The target was a DUF4440 domain-containing protein from Acinetobacter.

Target sequence: MAKATTPEQIPYLFQTAWNEHDMATFASLFCEDASFVNRFGHYVKGIKEIVALHVPIHETIYRDSTLQNEIIELSPITDEVVIIHFWSRLTAGLAHPAGVYQVDTLILAVLIKQQESWLIRALENVTLTNPRTGEAILRDD

Starting nanobody, numbered sequentially along the chain: QLQLVESGGGLVQAGGSMRLSCAASRNIRNFINGWHRQAPGKQRELVAKIKGKKTNVADSVKGRFTISRDNTKNTVYLQMNSLKVEDTAVYYCAALDRYTDAGYWGQGTQVTVSS

Predicted complex (target, then binder):
């Protein structure tokens, strides 16, 4: 499997694993004890729990979905610790009960270097939301 | 867990009307509900959806199909008017919990429109 040799590869490896619905490759992007918060505020810790959160949706409502990621900023903290912010656009397909739609989220990830590879140590995902209505919105462009 | 059971399908003459019902096993107030259909050899398509009081219908059925929901009866309806042979399909009720992304589907009901 492709490993991240640079931290800026992580958003695109994440995107590829999601779009191929390859949960083994997806899991390999994370530290063993990584924390993960999805766009609904559900917190889990550890690769086993991250996979358990994702396998059912990739087998059902998101089995034909895609992500399109775009890096906003990479903020080095140390030679072995980087913070990255990126946009993520989820496109749900025909398998979804509500039909085809898109949602934009902003992801913050803390990346750490282990044995020449970069891994996700913590990830938080925030839905772009209209603060007056509470509805999800898409960003302009 | 949510269970959805469709009813009301069957044989109908072109130009006729039919109402499908989708009974939910519990309260569906916070769900997005939809009706999908799949004709033989075709991909499944969304024909109508309802979120709160807002409804949308596919262009192919606009003006002919109406989706509604009765939250006191936990039931979603599809009113189909001016039916065409092209409307022949298995119709599926669907529900999405918009807070958890949990999706649910009914078993489907056959609608056959004869000329």
């Amino acid at each position: 499997m492709a490993k991240a040799t640079t931290p800026e590869q992580i958003p695109y490896l994440f995107q590829t694993a999601w779009n191929e619905h390859d949960m083994a490759t997806f899991a390999s992007l994370f530290c063993e004890d990584a924390s993960f918060v999805n766009r609904f505020g559900h917190y889990v810790k550890g690769i086993k729990e991250i996979v358990a959160l994702h396998v059912p949706i990739h087998e059902t409502i998101y089995r034909d979905s895609t992500l399109q990621n775009e890096i906003i900023e990479l903020s080095p903290i140390t030679d072995e610790v980087v913070i990255i912010h990126f946009w993520s656009r989820l496109t749900a397909g025909l398998a979804h009960p509500a039909g085809v739609y898109q949602v934009d989220t902003l992801i913050l990830a803390v990346l750490i270097k282990q044995q020449e590879s970069w891994l996700i140590r913590a990830l938080e995902n925030v839905t772009l939301t209209n603060p007056r209505t509470g509805e999800a919105i898409l960003r302009d462009d | 867990q949510l269970q959805l059971v469709e009813s009301g399908g069957g044989l109908v003459q072109a130009g006729g009307s039919m109402r499908l019902s989708c009974a939910a096993s519990r309260n569906i107030r916070n769900f997005i509900n939809g009706w999908h259909r799949q004709a033989p050899g075709k991909q499944r398509e969304l024909v109508a959806k309802i979120k709160g009081k807002k409804t949308n219908v596919a262009d192919s059925v606009k003006g002919r199909f109406t989706i509604s929901r009765d939250n006191t009866k936990n039931t979603v309806y599809l009113q189909m008017n001016s039916l065409k042979v092209e409307d022949t399909a298995v119709y599926y009720c669907a529900a999405l919990d918009r807070y958890t992304d949990a999706g649910y589907w009914g078993q489907g009901t056959q609608v056959t429109v004869s000329s």

All structures and binding effects here were computed rather than measured, and may be mistaken.

Design 1 made the mutation K49→G in CDR2 of the starting nanobody, which had no reliable pose from which to read contacts. The change was predicted to impair binding. The mutant could not be placed either, so the cost of removing the lysine went unexplained.

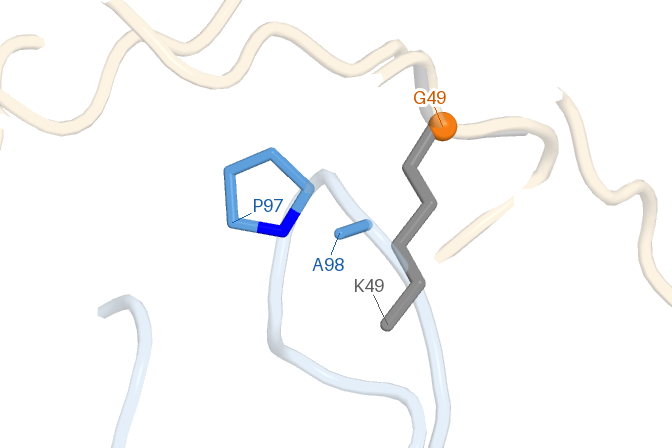
Binder K49→G near target P97 and A98, with the earlier binder overlaid on the new pose (old side chain gray, new orange, target residues blue). In every panel, a dashed line is a polar contact in that particular model; the description keeps to bonds found in a majority of the models.

Design 2 combined K49→D/A95→R/L96→I in the binder's CDR2 and CDR3, where no partners could be assigned to the old residues. The calculation disfavored the set. No dependable pose emerged, and the effects of the three mutations could not be separated.

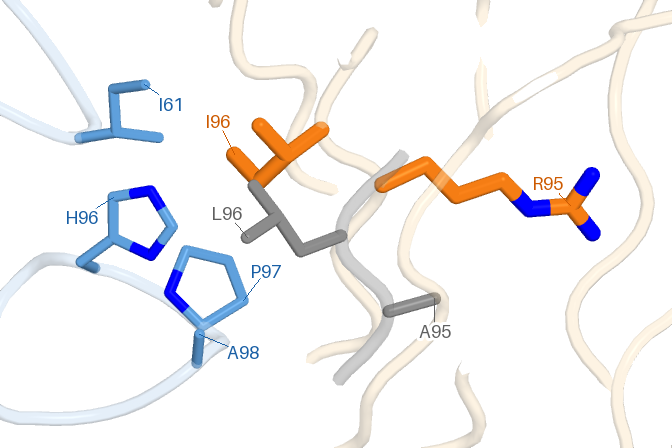
Binder L96→I and A95→R with target I61, H96, P97 and A98.

In design 3, G103→I put a branched side chain on a CDR3 glycine whose contacts were unknown. Binding was predicted to suffer. The complex remained uncertain and offered no structural reason.

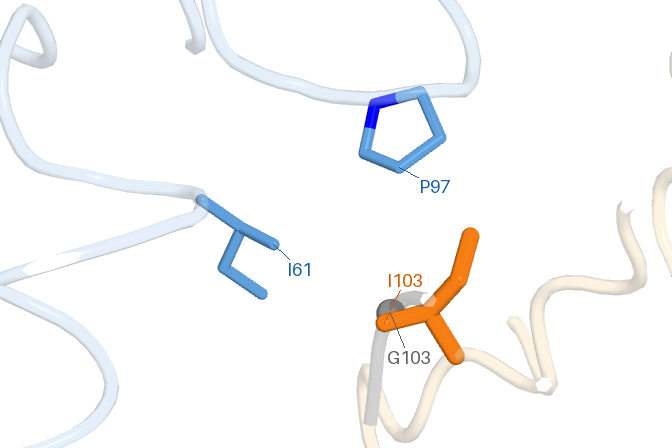
Binder G103→I beside target I61 and P97.

Design 4 used R29→G to remove a CDR1 arginine, also without defined contacts. Predicted binding was about the same. The pose was still unresolved, and the starting nanobody remained the parent sequence.

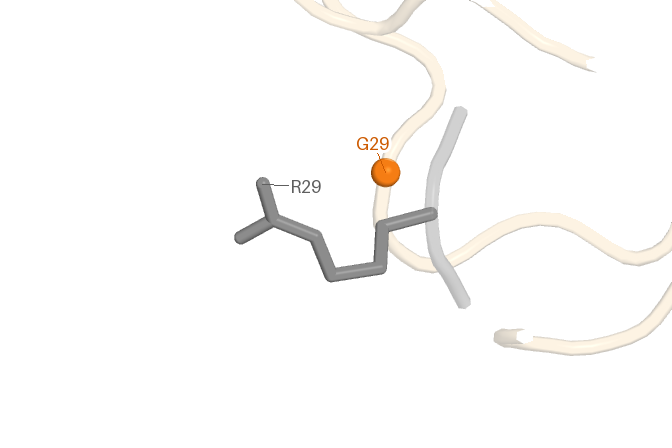
Binder R29→G, with no target residue close enough to draw.

Design 5, D101→E, lengthened an acidic CDR3 side chain with no assignable partner by one methylene. The calculation strongly favored it, and it became the parent sequence. The binder now had a defined pose, in which its E101 formed a salt bridge with target R39, lay against target F40, I61 and Y62, and hydrogen-bonded to that tyrosine. The extra reach probably let the carboxylate meet polar partners while the carbon stem rested on hydrophobic ones.

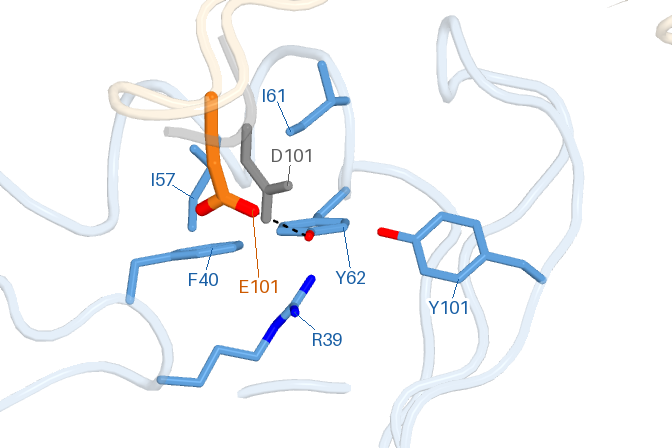
Binder D101→E among target R39, F40, I57, I61 and Y62.

Design 6 introduced R29→A/I32→L/T100→P. Binder I32, in CDR1, had grazed target A98, while binder R29 and T100 had no persistent partners. The trio was predicted to improve binding and was carried forward. Binder L32 settled against target A98, whereas the new alanine and proline made no lasting contact. Elsewhere, binder K49 gained a hydrogen bond to the target A98 backbone, binder R98 met target F40 close to the like-charged R39, and binder L96 left target I61. A better leucine fit or a proline-stiffened CDR3 may have helped, but neither was tested alone.

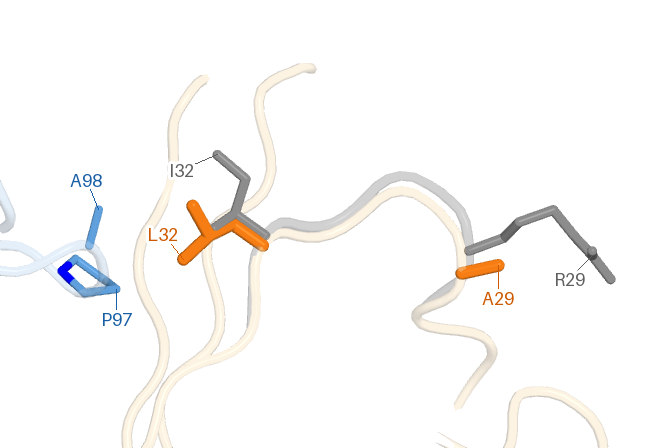
Binder I32→L and R29→A, shown with target P97 and A98.

Design 7 applied K54→R to a CDR2 lysine that formed a salt bridge with target E135. The calculation was essentially indifferent, and the parent sequence kept its lysine. Arginine preserved the bridge and also rested against the glutamate, suggesting that either positive side chain could serve.

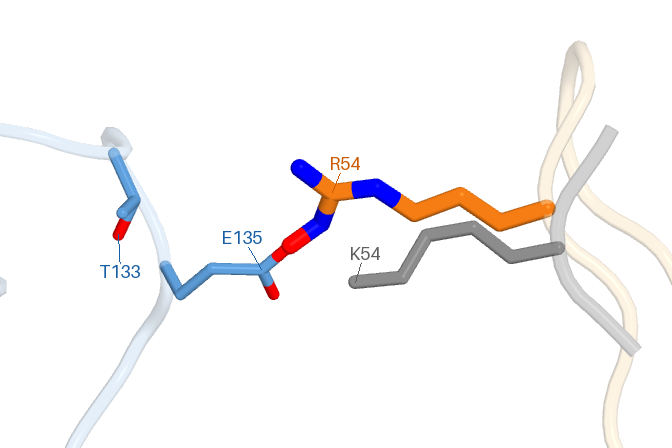
Binder K54→R near target T133 and E135.

In design 8, A95→W enlarged a binder CDR3 alanine that lightly touched target P97. This was predicted to impair binding severely. The binder lost its defined pose, possibly because the base of the loop could not house an indole ring without rearranging.

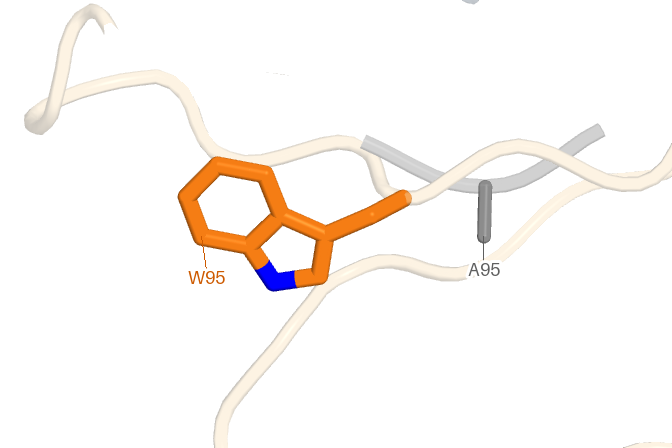
Binder A95→W, with no target residue within drawing range.

Design 9 tested E101→T. In the parent sequence, the binder's glutamate lay against target F40, I61 and Y62 and hydrogen-bonded to Y62. The calculation strongly disfavored the exchange. Threonine only brushed target H42 and I57; binder R98 also lost its place by target F40 and R39, while binder L96 returned to target I61. The short, branched side chain apparently could not span the site that glutamate had filled.

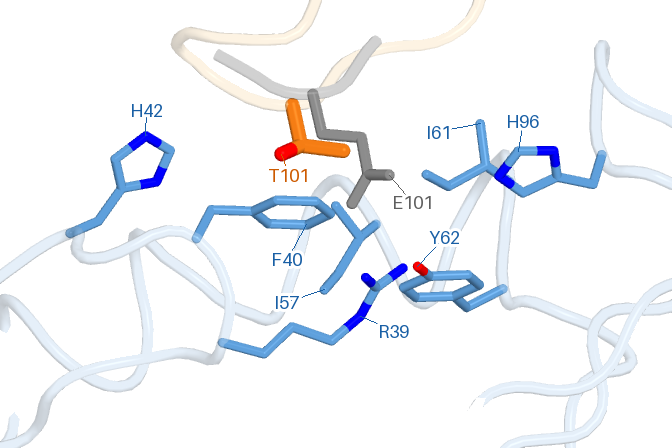
Binder E101→T with target R39, F40, H42, I57, I61 and Y62.

Design 10, K49→M, replaced the binder lysine that hydrogen-bonded to the backbone of target A98. The mutation was predicted to impair binding. Methionine kept only a glancing contact with that alanine. It is similar in length but has no amino group to donate to a backbone carbonyl, so the missing bond was the likely cost.

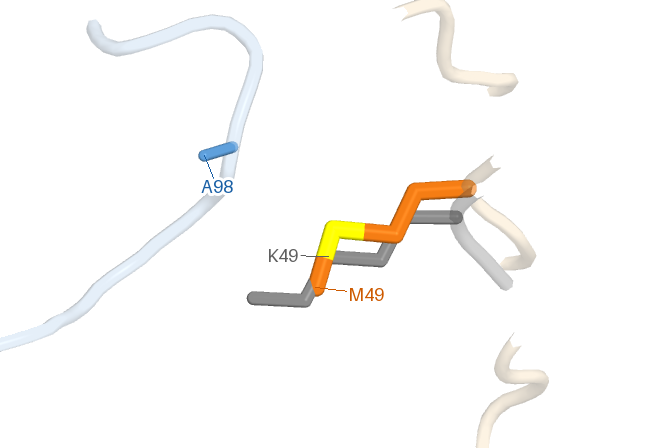
Binder K49→M next to target A98.

Design 11 carried K54→Y/E101→V/A102→W. Binder K54 had paired with target E135, binder E101 had engaged target F40, I61 and Y62, and binder A102 had skimmed target I61. The combination was heavily disfavored by the calculation. No reliable pose remained. Given design 9, losing the glutamate may have been enough, although the lost positive charge and added bulk could also have contributed.

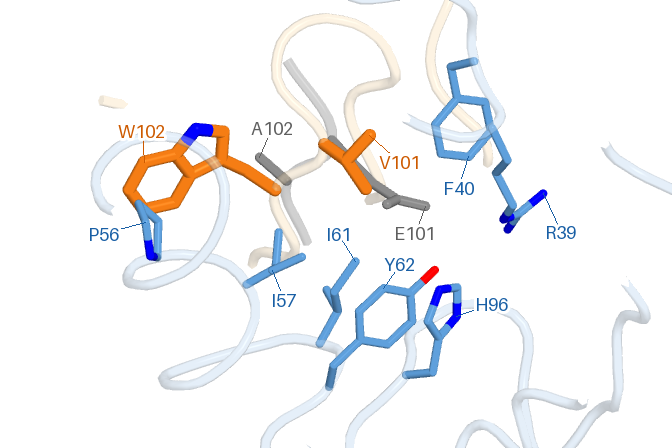
Binder E101→V and A102→W with target R39, F40, I57, I61 and Y62.

Design 12 made G34→K/R98→E/Y99→L. Binder G34 and Y99 had been in faint contact with target P97 and H42, respectively, and binder R98 had leaned on target F40 near R39. A large loss of binding was predicted. Although a glutamate might have been expected to suit target R39, the binder could no longer be placed with confidence. A lysine crowded against target P97 was one possible cause, but no single mutation could be blamed.

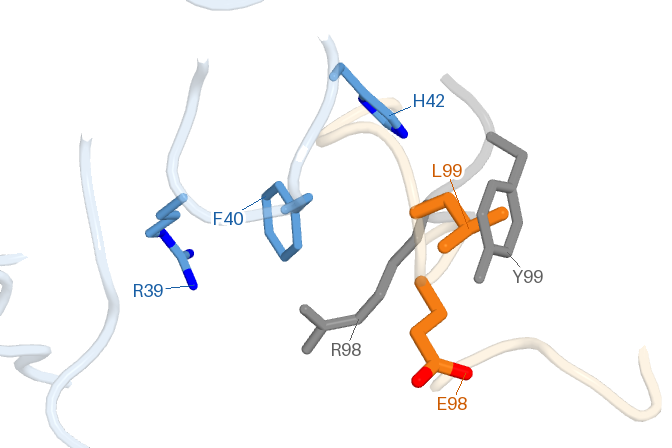
Binder R98→E and Y99→L, overlaid on the parent pose, with target R39, F40 and H42.

Design 13 introduced A95→L at the binder alanine that just reached target P97. The calculation disfavored it. Leucine made no closer contact with the proline, and binder K49 lost its hydrogen bond to target A98, although binder R44 also no longer sat near the like-charged target R63. Together with the tryptophan result, this suggested that bulk here disturbed the interface indirectly.

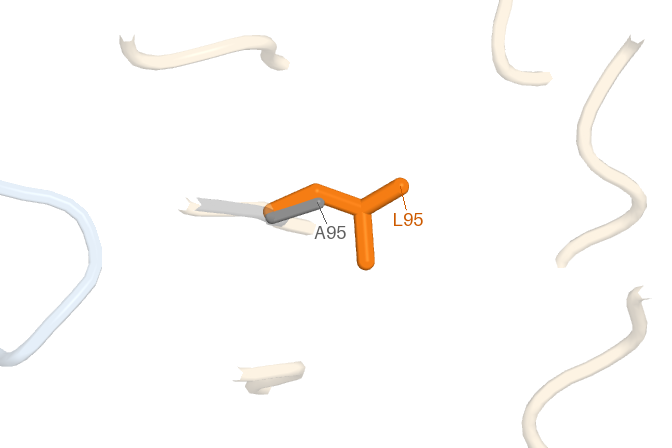
Binder A95→L, with no target residue near enough to appear.

Design 14 grouped three conservative CDR3 mutations, A94→G/Y99→F/E101→D. Binder A94 had rested on target P97, binder Y99 had grazed target H42, and binder E101 had occupied the target's F40, I61 and Y62 patch. The set was predicted to impair binding greatly. The pose became uncertain, as in every earlier sequence with aspartate at binder position 101. That made the shorter acid the main suspect, without clearing the other two changes.

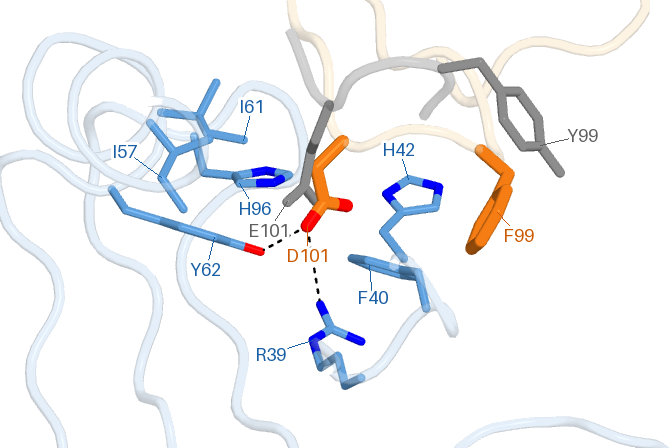
Binder E101→D and Y99→F with target R39, F40, H42, I61 and Y62.

In design 15, A94→W replaced the binder methyl group lying against target P97 with an indole-bearing side chain. It was strongly disfavored by the calculation. No trustworthy pose was found, perhaps because a space that alanine already bridged left little room for tryptophan.

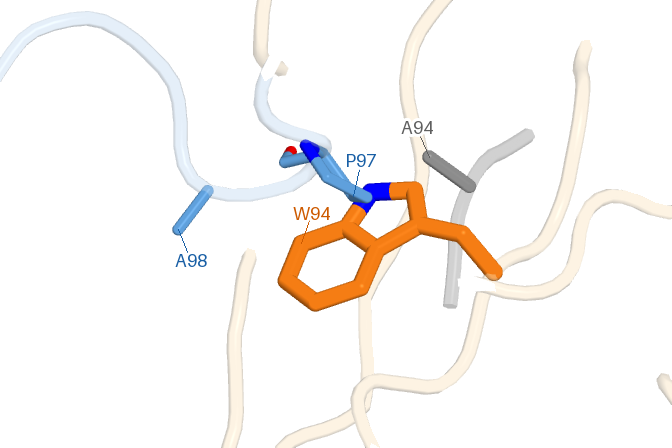
Binder A94→W beside target P97 and A98.

Design 16, G103→W, changed the binder glycine that lightly contacted target I61 and P97. Predicted binding fell sharply. The complex lost its defined arrangement. Isoleucine had also been disfavored here in the starting nanobody, so this part of CDR3 seemed to have little tolerance for bulk.

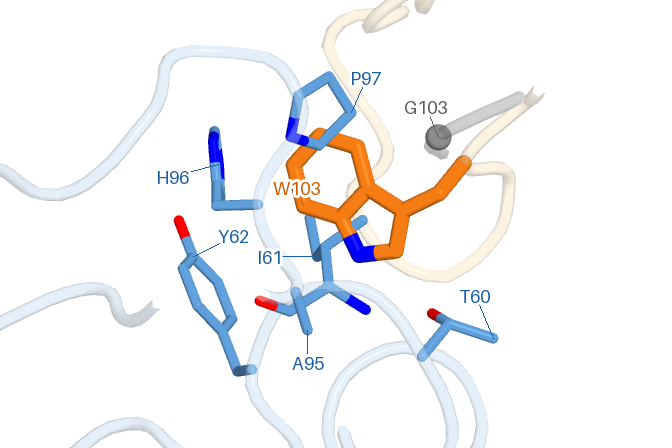
Binder G103→W, overlaid on the parent pose, near target I61, Y62, H96 and P97.

Design 17 made R98→F, at the binder arginine that lay on target F40 with its charge close to target R39. The mutation was predicted to improve binding, and this design became the parent sequence. Phenylalanine kept the contact with target F40. It probably helped by removing the repulsion between positive charges while offering an aromatic neighbor a matching nonpolar surface.

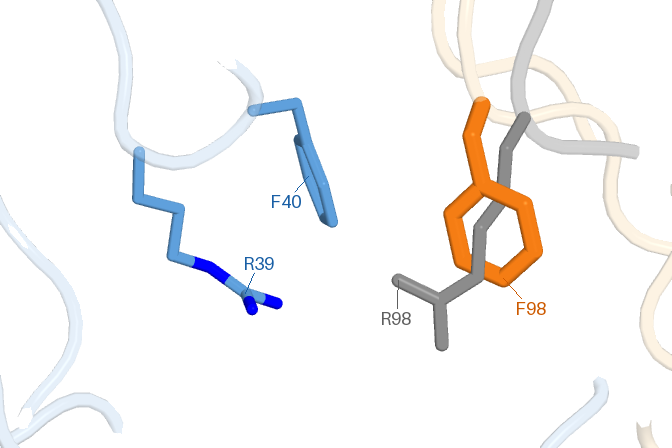
Binder R98→F with target R39 and F40.

Design 18 combined A29→G/Y99→W/G103→A. Binder A29 had no steady partner, binder Y99 now rested on target H42, and binder G103 skimmed target I61 and P97. Predicted binding hardly changed, and the parent sequence was retained. Binder G29 remained unengaged, but W99 covered target G41 and H42, binder A103 met target P97, and binder P100 reached target H42. Meanwhile, binder R44 lost a hydrogen bond to the target L94 backbone, and binder L46 and A94 lost their packing against target A98 and P97, respectively. The gains and losses may have cancelled.

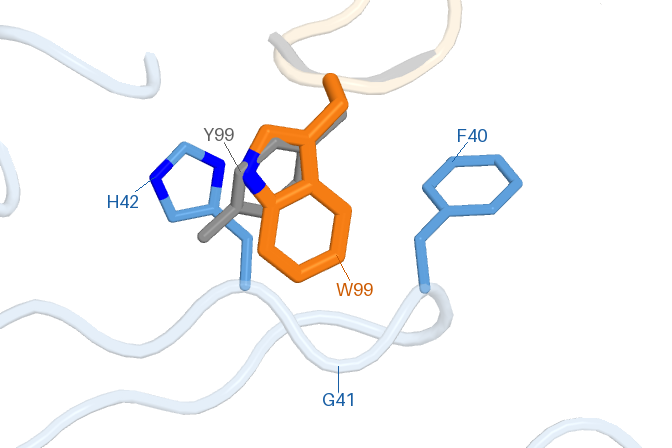
Binder Y99→W with target F40, G41 and H42.

The best sequence overall was design 17, carrying R29→A/I32→L/R98→F/T100→P/D101→E. It had a confidently modelled interface and was predicted to bind far better than the starting nanobody.

Final sequence: QLQLVESGGGLVQAGGSMRLSCAASRNIANFLNGWHRQAPGKQRELVAKIKGKKTNVADSVKGRFTISRDNTKNTVYLQMNSLKVEDTAVYYCAALDFYPEAGYWGQGTQVTVSS

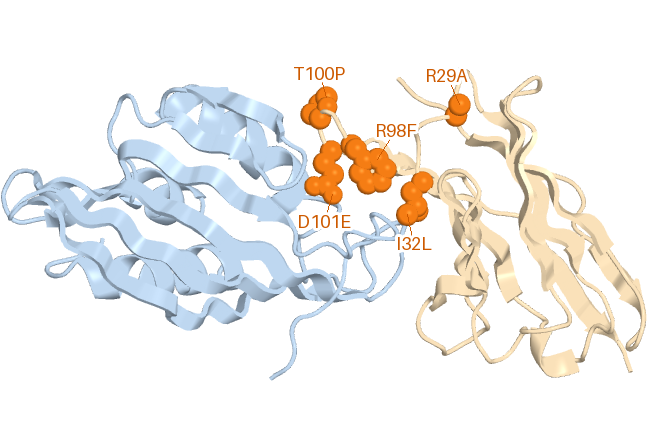
The whole final complex, with the target pale blue, the binder pale orange and the side chains that differ from the start as orange spheres.

For this target, the predictions favored above all a glutamate at binder position 101, long enough to lie across target F40, I61 and Y62 and hydrogen-bond to the tyrosine. Its salt bridge with target R39 did not persist into the final model. At binder position 98, facing target F40 and R39, a neutral aromatic ring was preferred to arginine. Binder position 99 met target H42 with tyrosine, or with tryptophan in one combined design.

The other main surface was the target loop from L94 to G99. In the final model, binder H36, A94, L96 and W105 surrounded target P97, with H36 also hydrogen-bonding to its backbone. Binder L32 and L46 lay against target A98, and binder Q43 and R44 engaged target L94. The calculation favored a hydrogen-bond donor, lysine, at binder position 49 for the backbone of this loop, and accepted lysine or arginine at binder position 54 opposite target E135. It disfavored shorter side chains at binder position 101, loss of the binder's K49, and bulky replacements for the binder's small A94, A95 and G103.